# Mutating a nanobody against a Ruminococcus conserved domain protein

Target, a conserved domain protein from Ruminococcus: MDKAAELYKTLIDELVKISEHSVGADNVRKGRVPAADSEKINRVLAKLSSADREVLAAFVAEEYVSGIFDVLDLLEWYTCCRDMKISVDGEILPTGKFEGMQNDFIGRRGGWKFPDDRPKKQLII

Starting nanobody, numbered sequentially along the chain: QLQLVESGGGLVQAGGSMRLSCAASRNVPFRSMGWHRQAPGKQRELVAKILGNLELLADSVKGRFTISRDNTKNTVYLQMNSLKVEDTAVYYCAATDAPSFPLYWGQGTQVTVSS

The two are predicted to dock like this:
Amino acid sequence: MDKAAELYKTLIDELVKISEHSVGADNVRKGRVPAADSEKINRVLAKLSSADREVLAAFVAEEYVSGIFDVLDLLEWYTCCRDMKISVDGEILPTGKFEGMQNDFIGRRGGWKFPDDRPKKQLII
Amino acid sequence: QLQLVESGGGLVQAGGSMRLSCAASRNVPFRSMGWHRQAPGKQRELVAKILGNLELLADSVKGRFTISRDNTKNTVYLQMNSLKVEDTAVYYCAATDAPSFPLYWGQGTQVTVSS
Repeated sequence: MDKAAELYKTLIDELVKISEHSVGADNVRKGRVPAADSEKINRVLAKLSSADREVLAAFVAEEYVSGIFDVLDLLEWYTCCRDMKISVDGEILPTGKFEGMQNDFIGRRGGWKFPDDRPKKQLII
Repeated sequence: QLQLVESGGGLVQAGGSMRLSCAASRNVPFRSMGWHRQAPGKQRELVAKILGNLELLADSVKGRFTISRDNTKNTVYLQMNSLKVEDTAVYYCAATDAPSFPLYWGQGTQVTVSS
């Protein structure tokens, strides 16, 4: 059992969960940002049809995911090329073991399975 | 279906220059594009990457290599100057689109630097 690899996979899948729900996209879809300083954006949203708000909300959700990807992409460069290490509970996470953090995140969003979790190993048992 | 095609590799003498190109098989904007390399018996390593407006270079190539992108052609370039024998490797283009899966890799192009 590889504790560090399981901690890493958990972190990636928690990032996927975060990425699936953008508060900004939800607010655009509803047509209202509830914060006190949001009058300008709410004036814009009030001009849009519900169909147009759905289109804009999808765009905002994509940018939210892309923001997470960009952060992971930069961190992956630091771990691979600048000897940065990420540890959880004293375990150094094997961020380079698979496709890199940014790519593992995007893959997991789409149902990609980590290579060492694939059914071929289970069939041997 | 979607492919990245590398070109520009070949044989060059140490101290020489070479430019690699990588083009997508369709005109699809990619969020991140870059270059990796793999020398015989070694693991694939990042060489250079464009991430938004940030140009990231591995320490081993800083000052010798530059990376650039032509978004109108979905093409990334690697300009390699002052080449060393240690730069000998297969160079792979890589690209990804954050809203879509997966990471795309080219087939690779051989760069051989002779002394």

All structures and binding changes here are computed predictions, not laboratory measurements.

## 1. Leu57→Ile + Leu103→Glu

In the binder, CDR2 Leu57 grazes target Trp77, and CDR3 Leu103 rests against target Asn103. In our computational screen, the pair is predicted to strengthen binding, and this mutant becomes the best design so far.

Both new residues keep the same partners. Binder Pro99 trades target Glu62 for Ser66, Phe69 and Ile106, while binder Ser32 loses its hydrogen bond to target Asp73. A reseated CDR3 may explain the gain, but neither mutation can be credited alone.

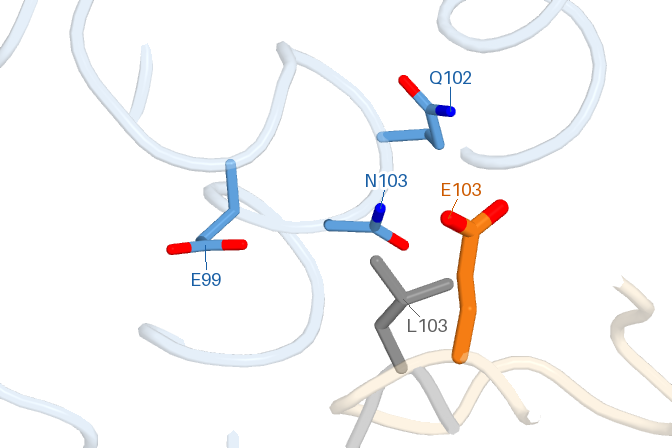
Leu103→Glu, with the old side chain gray, the new one orange, and target Glu99, Gln102 and Asn103 blue. Only one of the repeated predictions is pictured each time, with dashes for its possible hydrogen bonds; the description keeps to bonds found in a majority of the models.

## 2. Val28→Ser + Phe101→Tyr

Val28 in CDR1 has no steady target contact, while Phe101 in CDR3 lies against target Glu99, Asn103, Gly107 and Trp112. The predicted affinity of this mutant falls far below that of the best design so far.

No reliable pose emerges, so contacts cannot explain the drop. Both mutations are discarded.

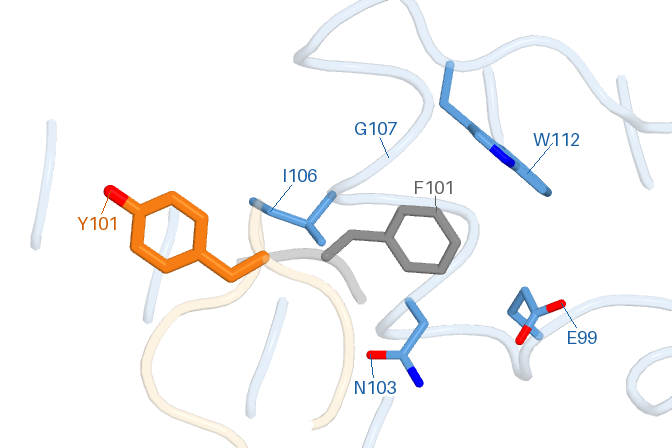
Phe101→Tyr laid onto the earlier design's pose, near target Glu99, Asn103 and Trp112.

## 3. Asn53→Thr + Phe101→Tyr

Here the same tyrosine, replacing the ring beside target Asn103 and Trp112, accompanies a mutation of CDR2 Asn53, which has no steady partner. Predicted binding is diminished, and neither is kept.

Tyr101 touches target Ile106 instead of Glu99, and binder Pro99 loses target Ser66 and Phe69. The added hydroxyl may unsettle the loop in this setting.

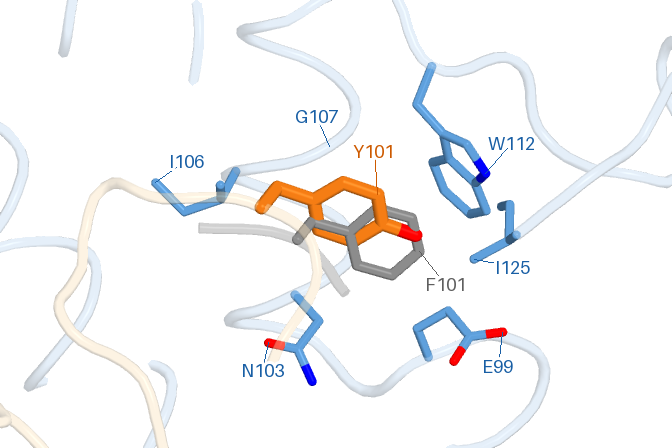
Phe101→Tyr among target Asn103, Ile106, Gly107 and Trp112.

## 4. Pro99→Tyr + Phe101→Tyr + Glu103→Arg

In CDR3, Pro99 meets target Ser66, Phe69 and Ile106, while Phe101 and Glu103 share target Asn103. The computed consequence is roughly preserved binding, and the best design so far stands.

Tyr99 moves to target Glu62, Tyr101 keeps the phenylalanine's partners, and Arg103 only brushes target Glu99 and Asn103. Recovered contacts, including binder Ser32's hydrogen bond to target Asp73, may offset the proline's lost packing.

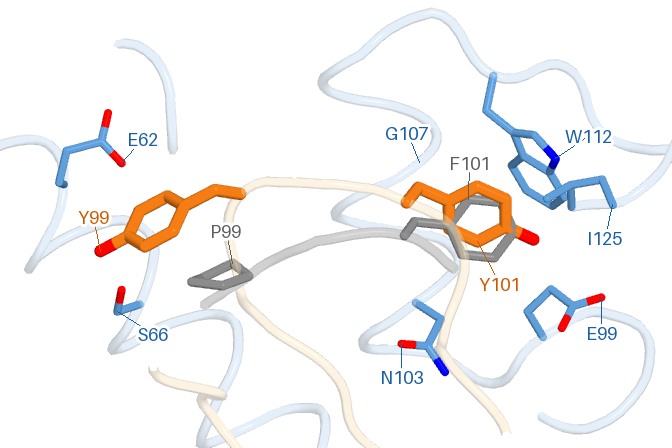
Phe101→Tyr + Pro99→Tyr with target Glu62, Ser66, Asn103 and Trp112.

## 5. Arg31→Thr + Phe101→Asn

Arg31 in CDR1 touches target Ser66 and forms a salt bridge with Asp70; binder Phe101 sits by target Trp112. The screen predicts much weaker binding, and the mutant is dropped.

It has no dependable pose. Losing a charge pair and an aromatic ring together is a plausible cause, though their shares are unknown.

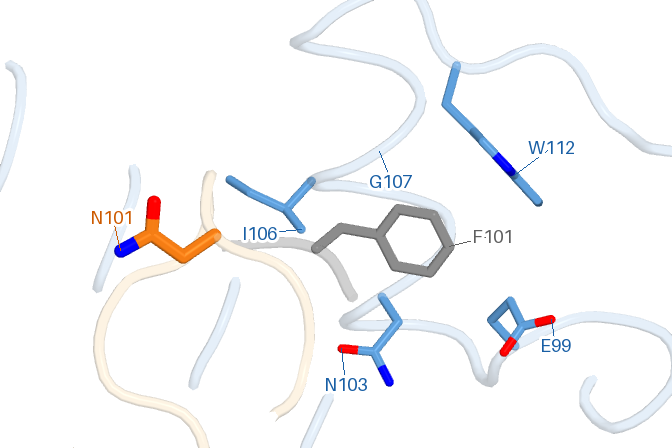
Phe101→Asn laid onto the earlier design's pose, near target Asn103, Ile106 and Trp112.

## 6. Val28→Ser + Phe101→Tyr + Glu103→Arg

Binder Val28 lacks a steady partner, while Phe101 and Glu103 both contact target Asn103. The modelled affinity trails that of the best design so far, so nothing carries forward.

Arg103 forms a salt bridge with target Glu99, but Tyr101 touches only target Asn103 and Ile106, and binder Pro99 loses its packing. The new charge pair apparently cannot make up for the rest.

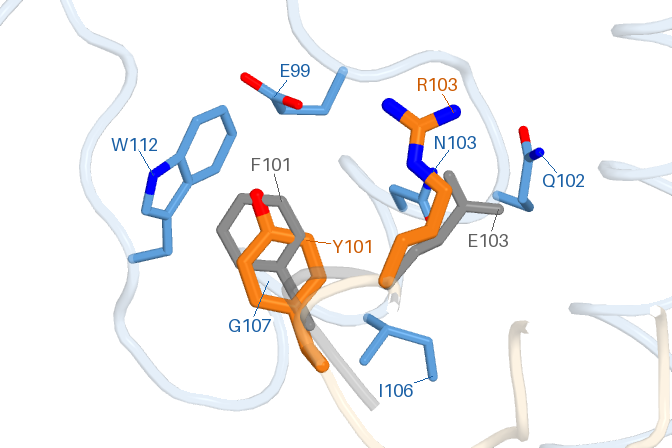
Phe101→Tyr + Glu103→Arg beside target Glu99, Asn103 and Ile106.

## 7. Ile57→Asn + Ser100→Thr + Glu103→Met

Binder Ile57 skims target Trp77, Ser100 skims target Asn103 and Ile106, and Glu103 leans on that same asparagine. Computed binding is diminished, and the mutations are set aside.

All three replacements make only glancing contact, and binder Leu54 loses target Leu74. Looser packing may be responsible, although binder Leu46 gains target Cys80.

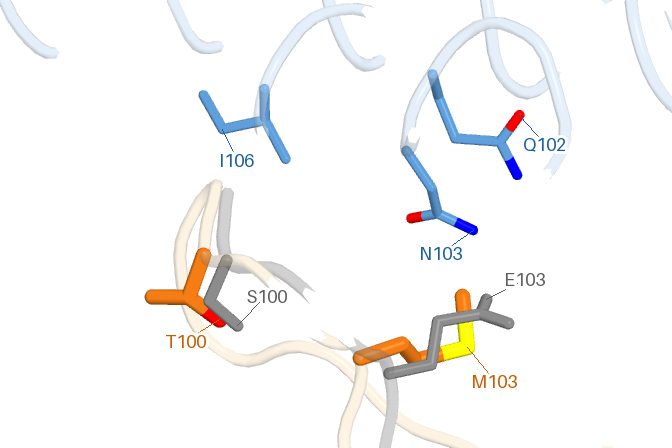
Glu103→Met + Ser100→Thr near target Gln102, Asn103 and Ile106.

## 8. Phe101→Tyr + Pro102→Glu

Binder Phe101 still lies against target Glu99, Asn103, Gly107 and Trp112, while binder Pro102 makes no steady contact. The predicted consequence is strengthened binding, making this the best design so far.

Tyr101 occupies a different site, hydrogen bonding to target Glu62 and taking over Ser66, Phe69 and Ile106 from binder Pro99. Glu102 finds no steady partner. Earlier tyrosine mutants did not make this move, so removing the rigid Pro102 probably lets the ring reach this largely hydrophobic patch.

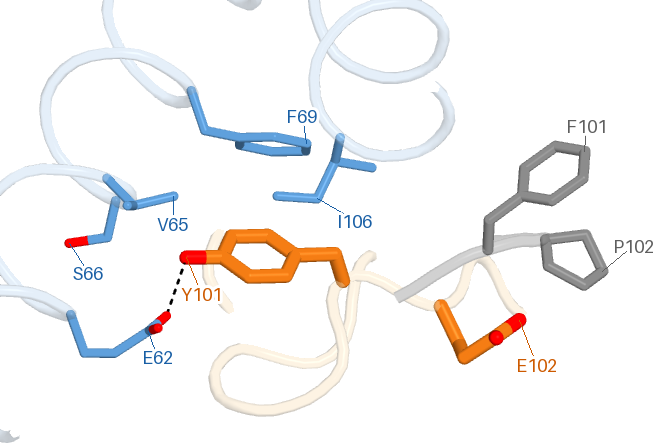
Phe101→Tyr + Pro102→Glu, with the old binder laid onto the new pose, by target Glu62, Ser66, Phe69 and Ile106.

## 9. Glu55→Pro + Glu103→Arg

Glu55 in CDR2 has no steady contact, and binder Glu103 now only grazes target Asn103. The screen predicts essentially unchanged binding, and the pair is not adopted.

Arg103 lies against target Asn103 and bridges to Glu99, while Pro55 stays unengaged. Binder Leu54 loses target Leu74, which may cancel any benefit.

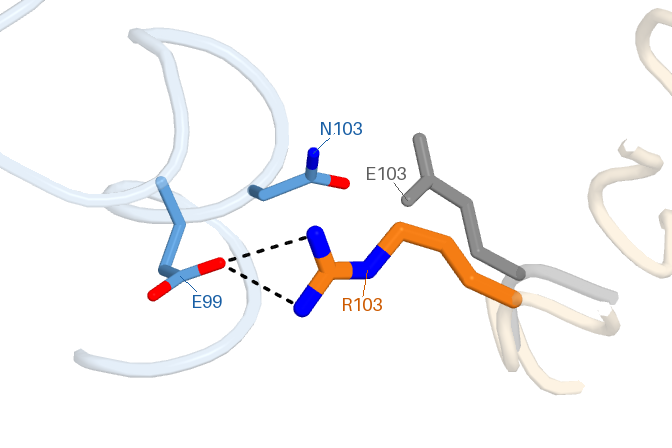
Glu103→Arg with target Glu99 and Asn103.

## 10. Asn53→Thr + Glu103→Arg

Binder Asn53 has no steady partner, and Glu103 lightly touches target Asn103. The expected affinity about equals that of the best design so far, which stays in place.

Thr53 adds no contact, and Arg103 again pairs with target Glu99. With nothing lost elsewhere, this salt bridge seems worth little by itself, perhaps because both charges must shed water to form it.

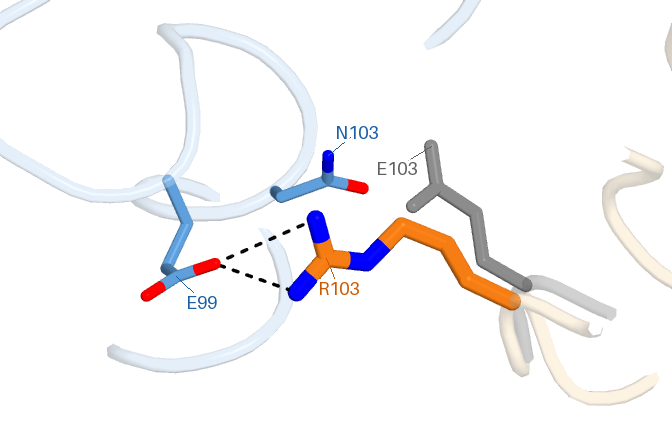
Glu103→Arg next to target Glu99 and Asn103.

## 11. Gly52→Leu + Ser100→Thr + Tyr101→Phe

Here binder Gly52 and Ser100, both without steady contacts, change along with Tyr101, which hydrogen bonds to target Glu62. Modelled binding is largely unaffected, and the mutant is not retained.

Leu52 reaches target Asp70, while Thr100 stays free. Phe101 lacks the hydrogen bond but nestles against target Val65, Ser66, Phe69 and Ile106, suggesting that the ring matters more than the hydroxyl.

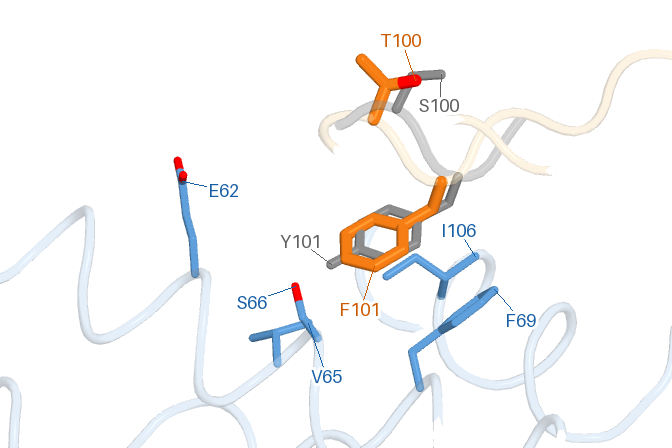
Tyr101→Phe + Ser100→Thr near target Glu62, Val65, Phe69 and Ile106.

## 12. Glu55→Pro + Pro99→Tyr + Glu103→Arg

Binder Glu55 and Pro99 have no steady contacts at this stage, and Glu103 brushes target Asn103. Our screen predicts stronger binding, and all three mutations enter the best design so far.

Arg103 bridges to target Glu99, Tyr99 just reaches target Glu63, and Pro55 has no partner. Binder Arg31 and Tyr101 lose their hydrogen bonds to target Ser66 and Glu62. Only Pro99→Tyr separates this from mutant 9, so it appears decisive in this background, although its faint contact does not explain why.

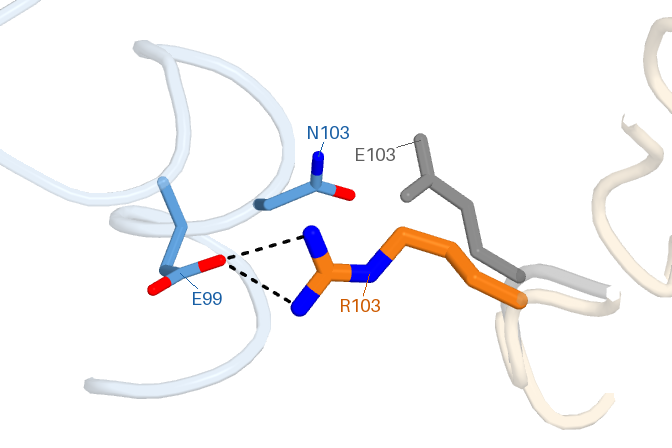
Glu103→Arg alongside target Glu99 and Asn103.

## 13. Arg31→Lys + Leu56→Ile + Arg103→Glu

Binder Arg31 lies along target Ser66, Phe69 and Asp70, Leu56 in CDR2 covers target Leu74 and Trp77, and Arg103 pairs with target Glu99. Predicted affinity lags far behind the best design so far, and the mutant is discarded.

Lys31 keeps the salt bridge to target Asp70 but not the packing against it, and Ile56 keeps both partners. Glu103 loses its bridge. Since glutamate and arginine fared alike there in mutants 9 and 10, the two conservative swaps may matter more than their contacts suggest.

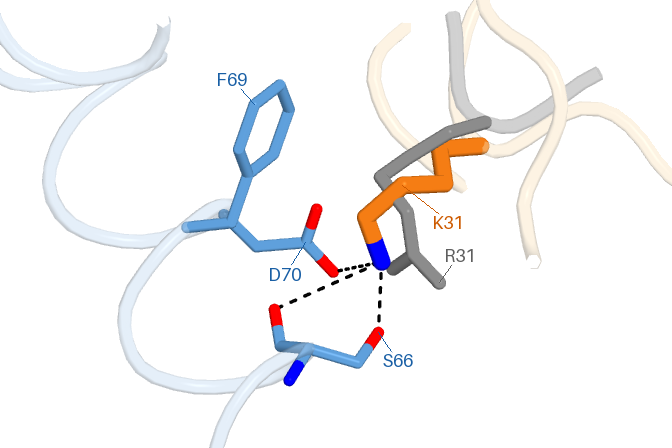
Arg31→Lys with target Ser66, Phe69 and Asp70.

## 14. Leu51→Tyr + Tyr101→Asn

Leu51 in CDR2 sits against target Asp73 and Leu74, and binder Tyr101 against target Ser66, Phe69 and Ile106. The computed consequence is greatly weakened binding, so neither mutation is kept.

The mutant cannot be placed with confidence. Asparagine is probably too small and polar to replace the ring, and tyrosine may crowd the leucine's site.

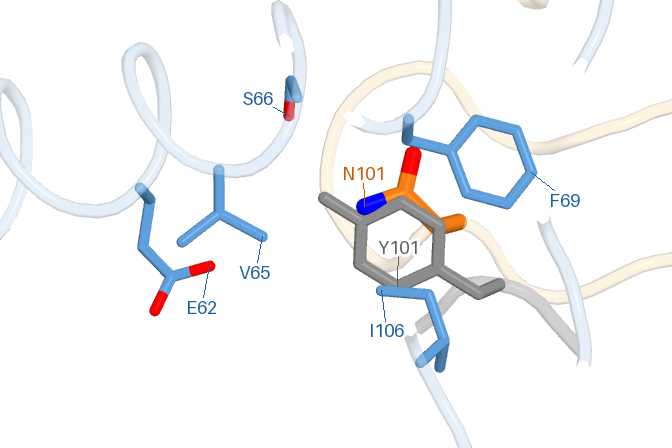
Tyr101→Asn near target Ser66, Phe69 and Ile106.

## 15. Arg31→Tyr + Leu51→Lys

Binder Arg31 pairs with target Asp70, and Leu51 touches target Asp73 and Leu74. The screen predicts a large loss of binding, and the pair is dropped.

Again no trustworthy pose appears. Tyrosine cannot form the salt bridge, and lysine, despite the nearby aspartates, may suit target Leu74 poorly.

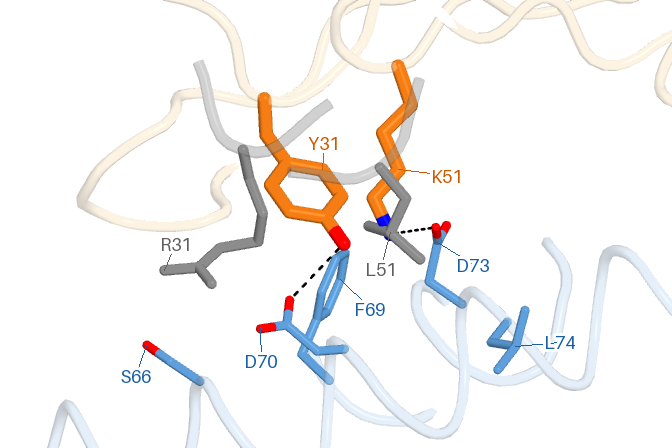
Arg31→Tyr + Leu51→Lys with target Phe69, Asp70, Asp73 and Leu74.

## 16. Arg31→Ile + Tyr99→Gln

Binder Arg31 supplies both packing and charge at target Asp70, while Tyr99 skims target Glu63. Modelled affinity falls far short of the best design so far, which stands.

Ile31 touches target Phe69 and Asp70 without a salt bridge, and Gln99 grazes target Glu62. Framework Asp59 also loses its bridge to target Arg82. The missing charge pairs are a likely cause.

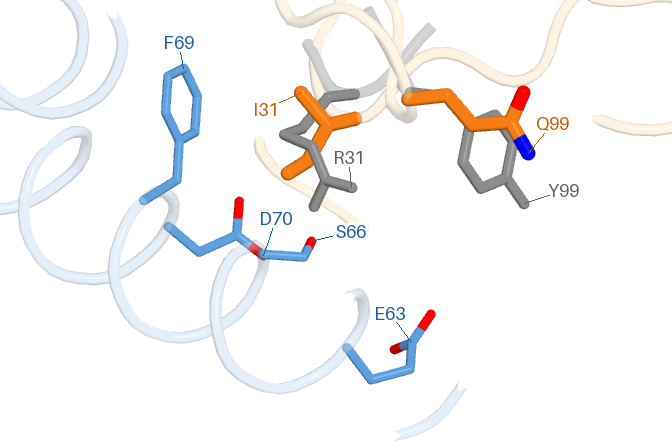
Arg31→Ile + Tyr99→Gln beside target Glu63, Ser66, Phe69 and Asp70.

## 17. Arg31→Leu + Ile57→Leu + Tyr99→Phe

Here binder Arg31, the partner of target Asp70, changes with Ile57 and Tyr99, which brush target Trp77 and Glu63. Predicted binding is sharply diminished, and nothing is adopted.

Leu31 retains only target Phe69, Leu57 and Phe99 remain marginal, and binder Asp59 again loses target Arg82. With the other swaps so mild, the arginine's removal is the likeliest explanation.

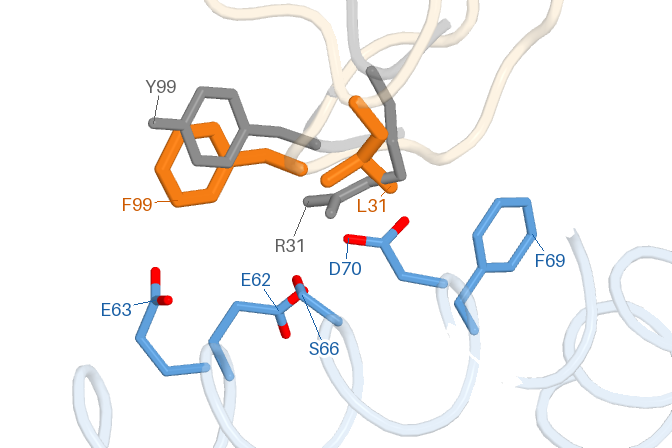
Arg31→Leu + Tyr99→Phe near target Glu62, Glu63, Phe69 and Asp70.

## 18. Ser32→Ile + Tyr99→Thr

Ser32 in CDR1 lightly touches target Asp73, as binder Tyr99 does target Glu63. The predicted consequence is weakened binding, and the mutant is set aside.

Ile32 presses against target Phe69 and Asp73, while Thr99 has no steady contact. Binder Tyr101 loses target Ser66, and binder Asp59 loses its salt bridge. The bulkier isoleucine may shift the binder, though removing Tyr99 could also contribute.

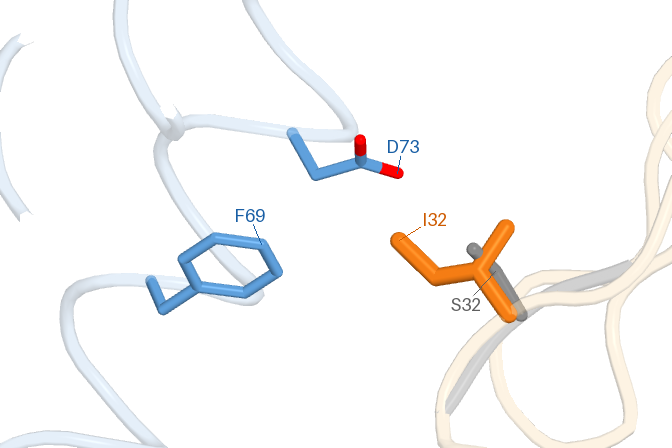
Ser32→Ile with target Phe69 and Asp73.

## What the target wants from a binder

The best design overall is mutant 12: QLQLVESGGGLVQAGGSMRLSCAASRNVPFRSMGWHRQAPGKQRELVAKILGNLPLIADSVKGRFTISRDNTKNTVYLQMNSLKVEDTAVYYCAATDAYSYERYWGQGTQVTVSS

Relative to the start it carries Glu55→Pro + Leu57→Ile + Pro99→Tyr + Phe101→Tyr + Pro102→Glu + Leu103→Arg. It is predicted to bind far better, with moderate confidence in the modelled interface.

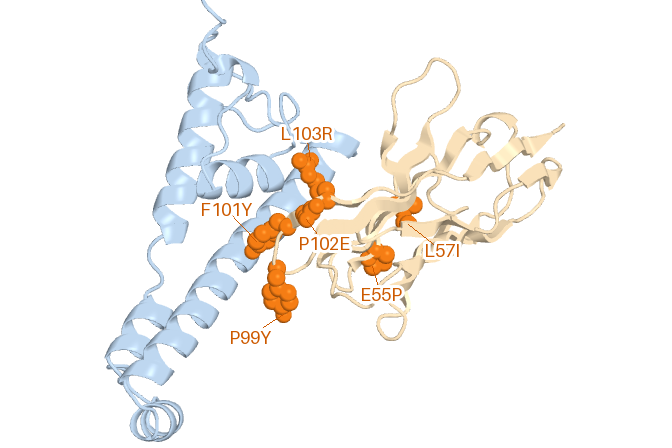
The whole final complex, with the target pale blue, the binder pale orange and side chains that differ from the start as orange spheres.

The predictions favor positive charges facing the target's acidic residues, interspersed with hydrophobic packing. Binder Arg31 pairs with target Asp70 while lying against Ser66 and Phe69. Every mutant replacing it fares far worse, even with lysine, though each carries other mutations too. Binder Lys49 pairs with target Asp73, and Arg103 with target Glu99, the latter apparently a modest contribution. In the framework, Asp59 bridges to target Arg82, with binder Lys62 placing a like charge near that arginine.

For packing, the predictions favor an aromatic ring at binder position 101, either tyrosine or phenylalanine, seated on target Phe69 and Ile106. That placement appears only once binder Pro102 is replaced, and tyrosine at binder position 99 then seems to help. Binder Leu51 and Leu56 cover target Leu74 and Trp77 between them, with Thr96 on target Phe69 and Leu46 on target Cys81.

The predictions disfavor combinations that put asparagine at binder position 101, tyrosine or lysine at 51, or isoleucine at 32. An added contact alone is a poor guide: what counts seems to be how the surrounding loops settle.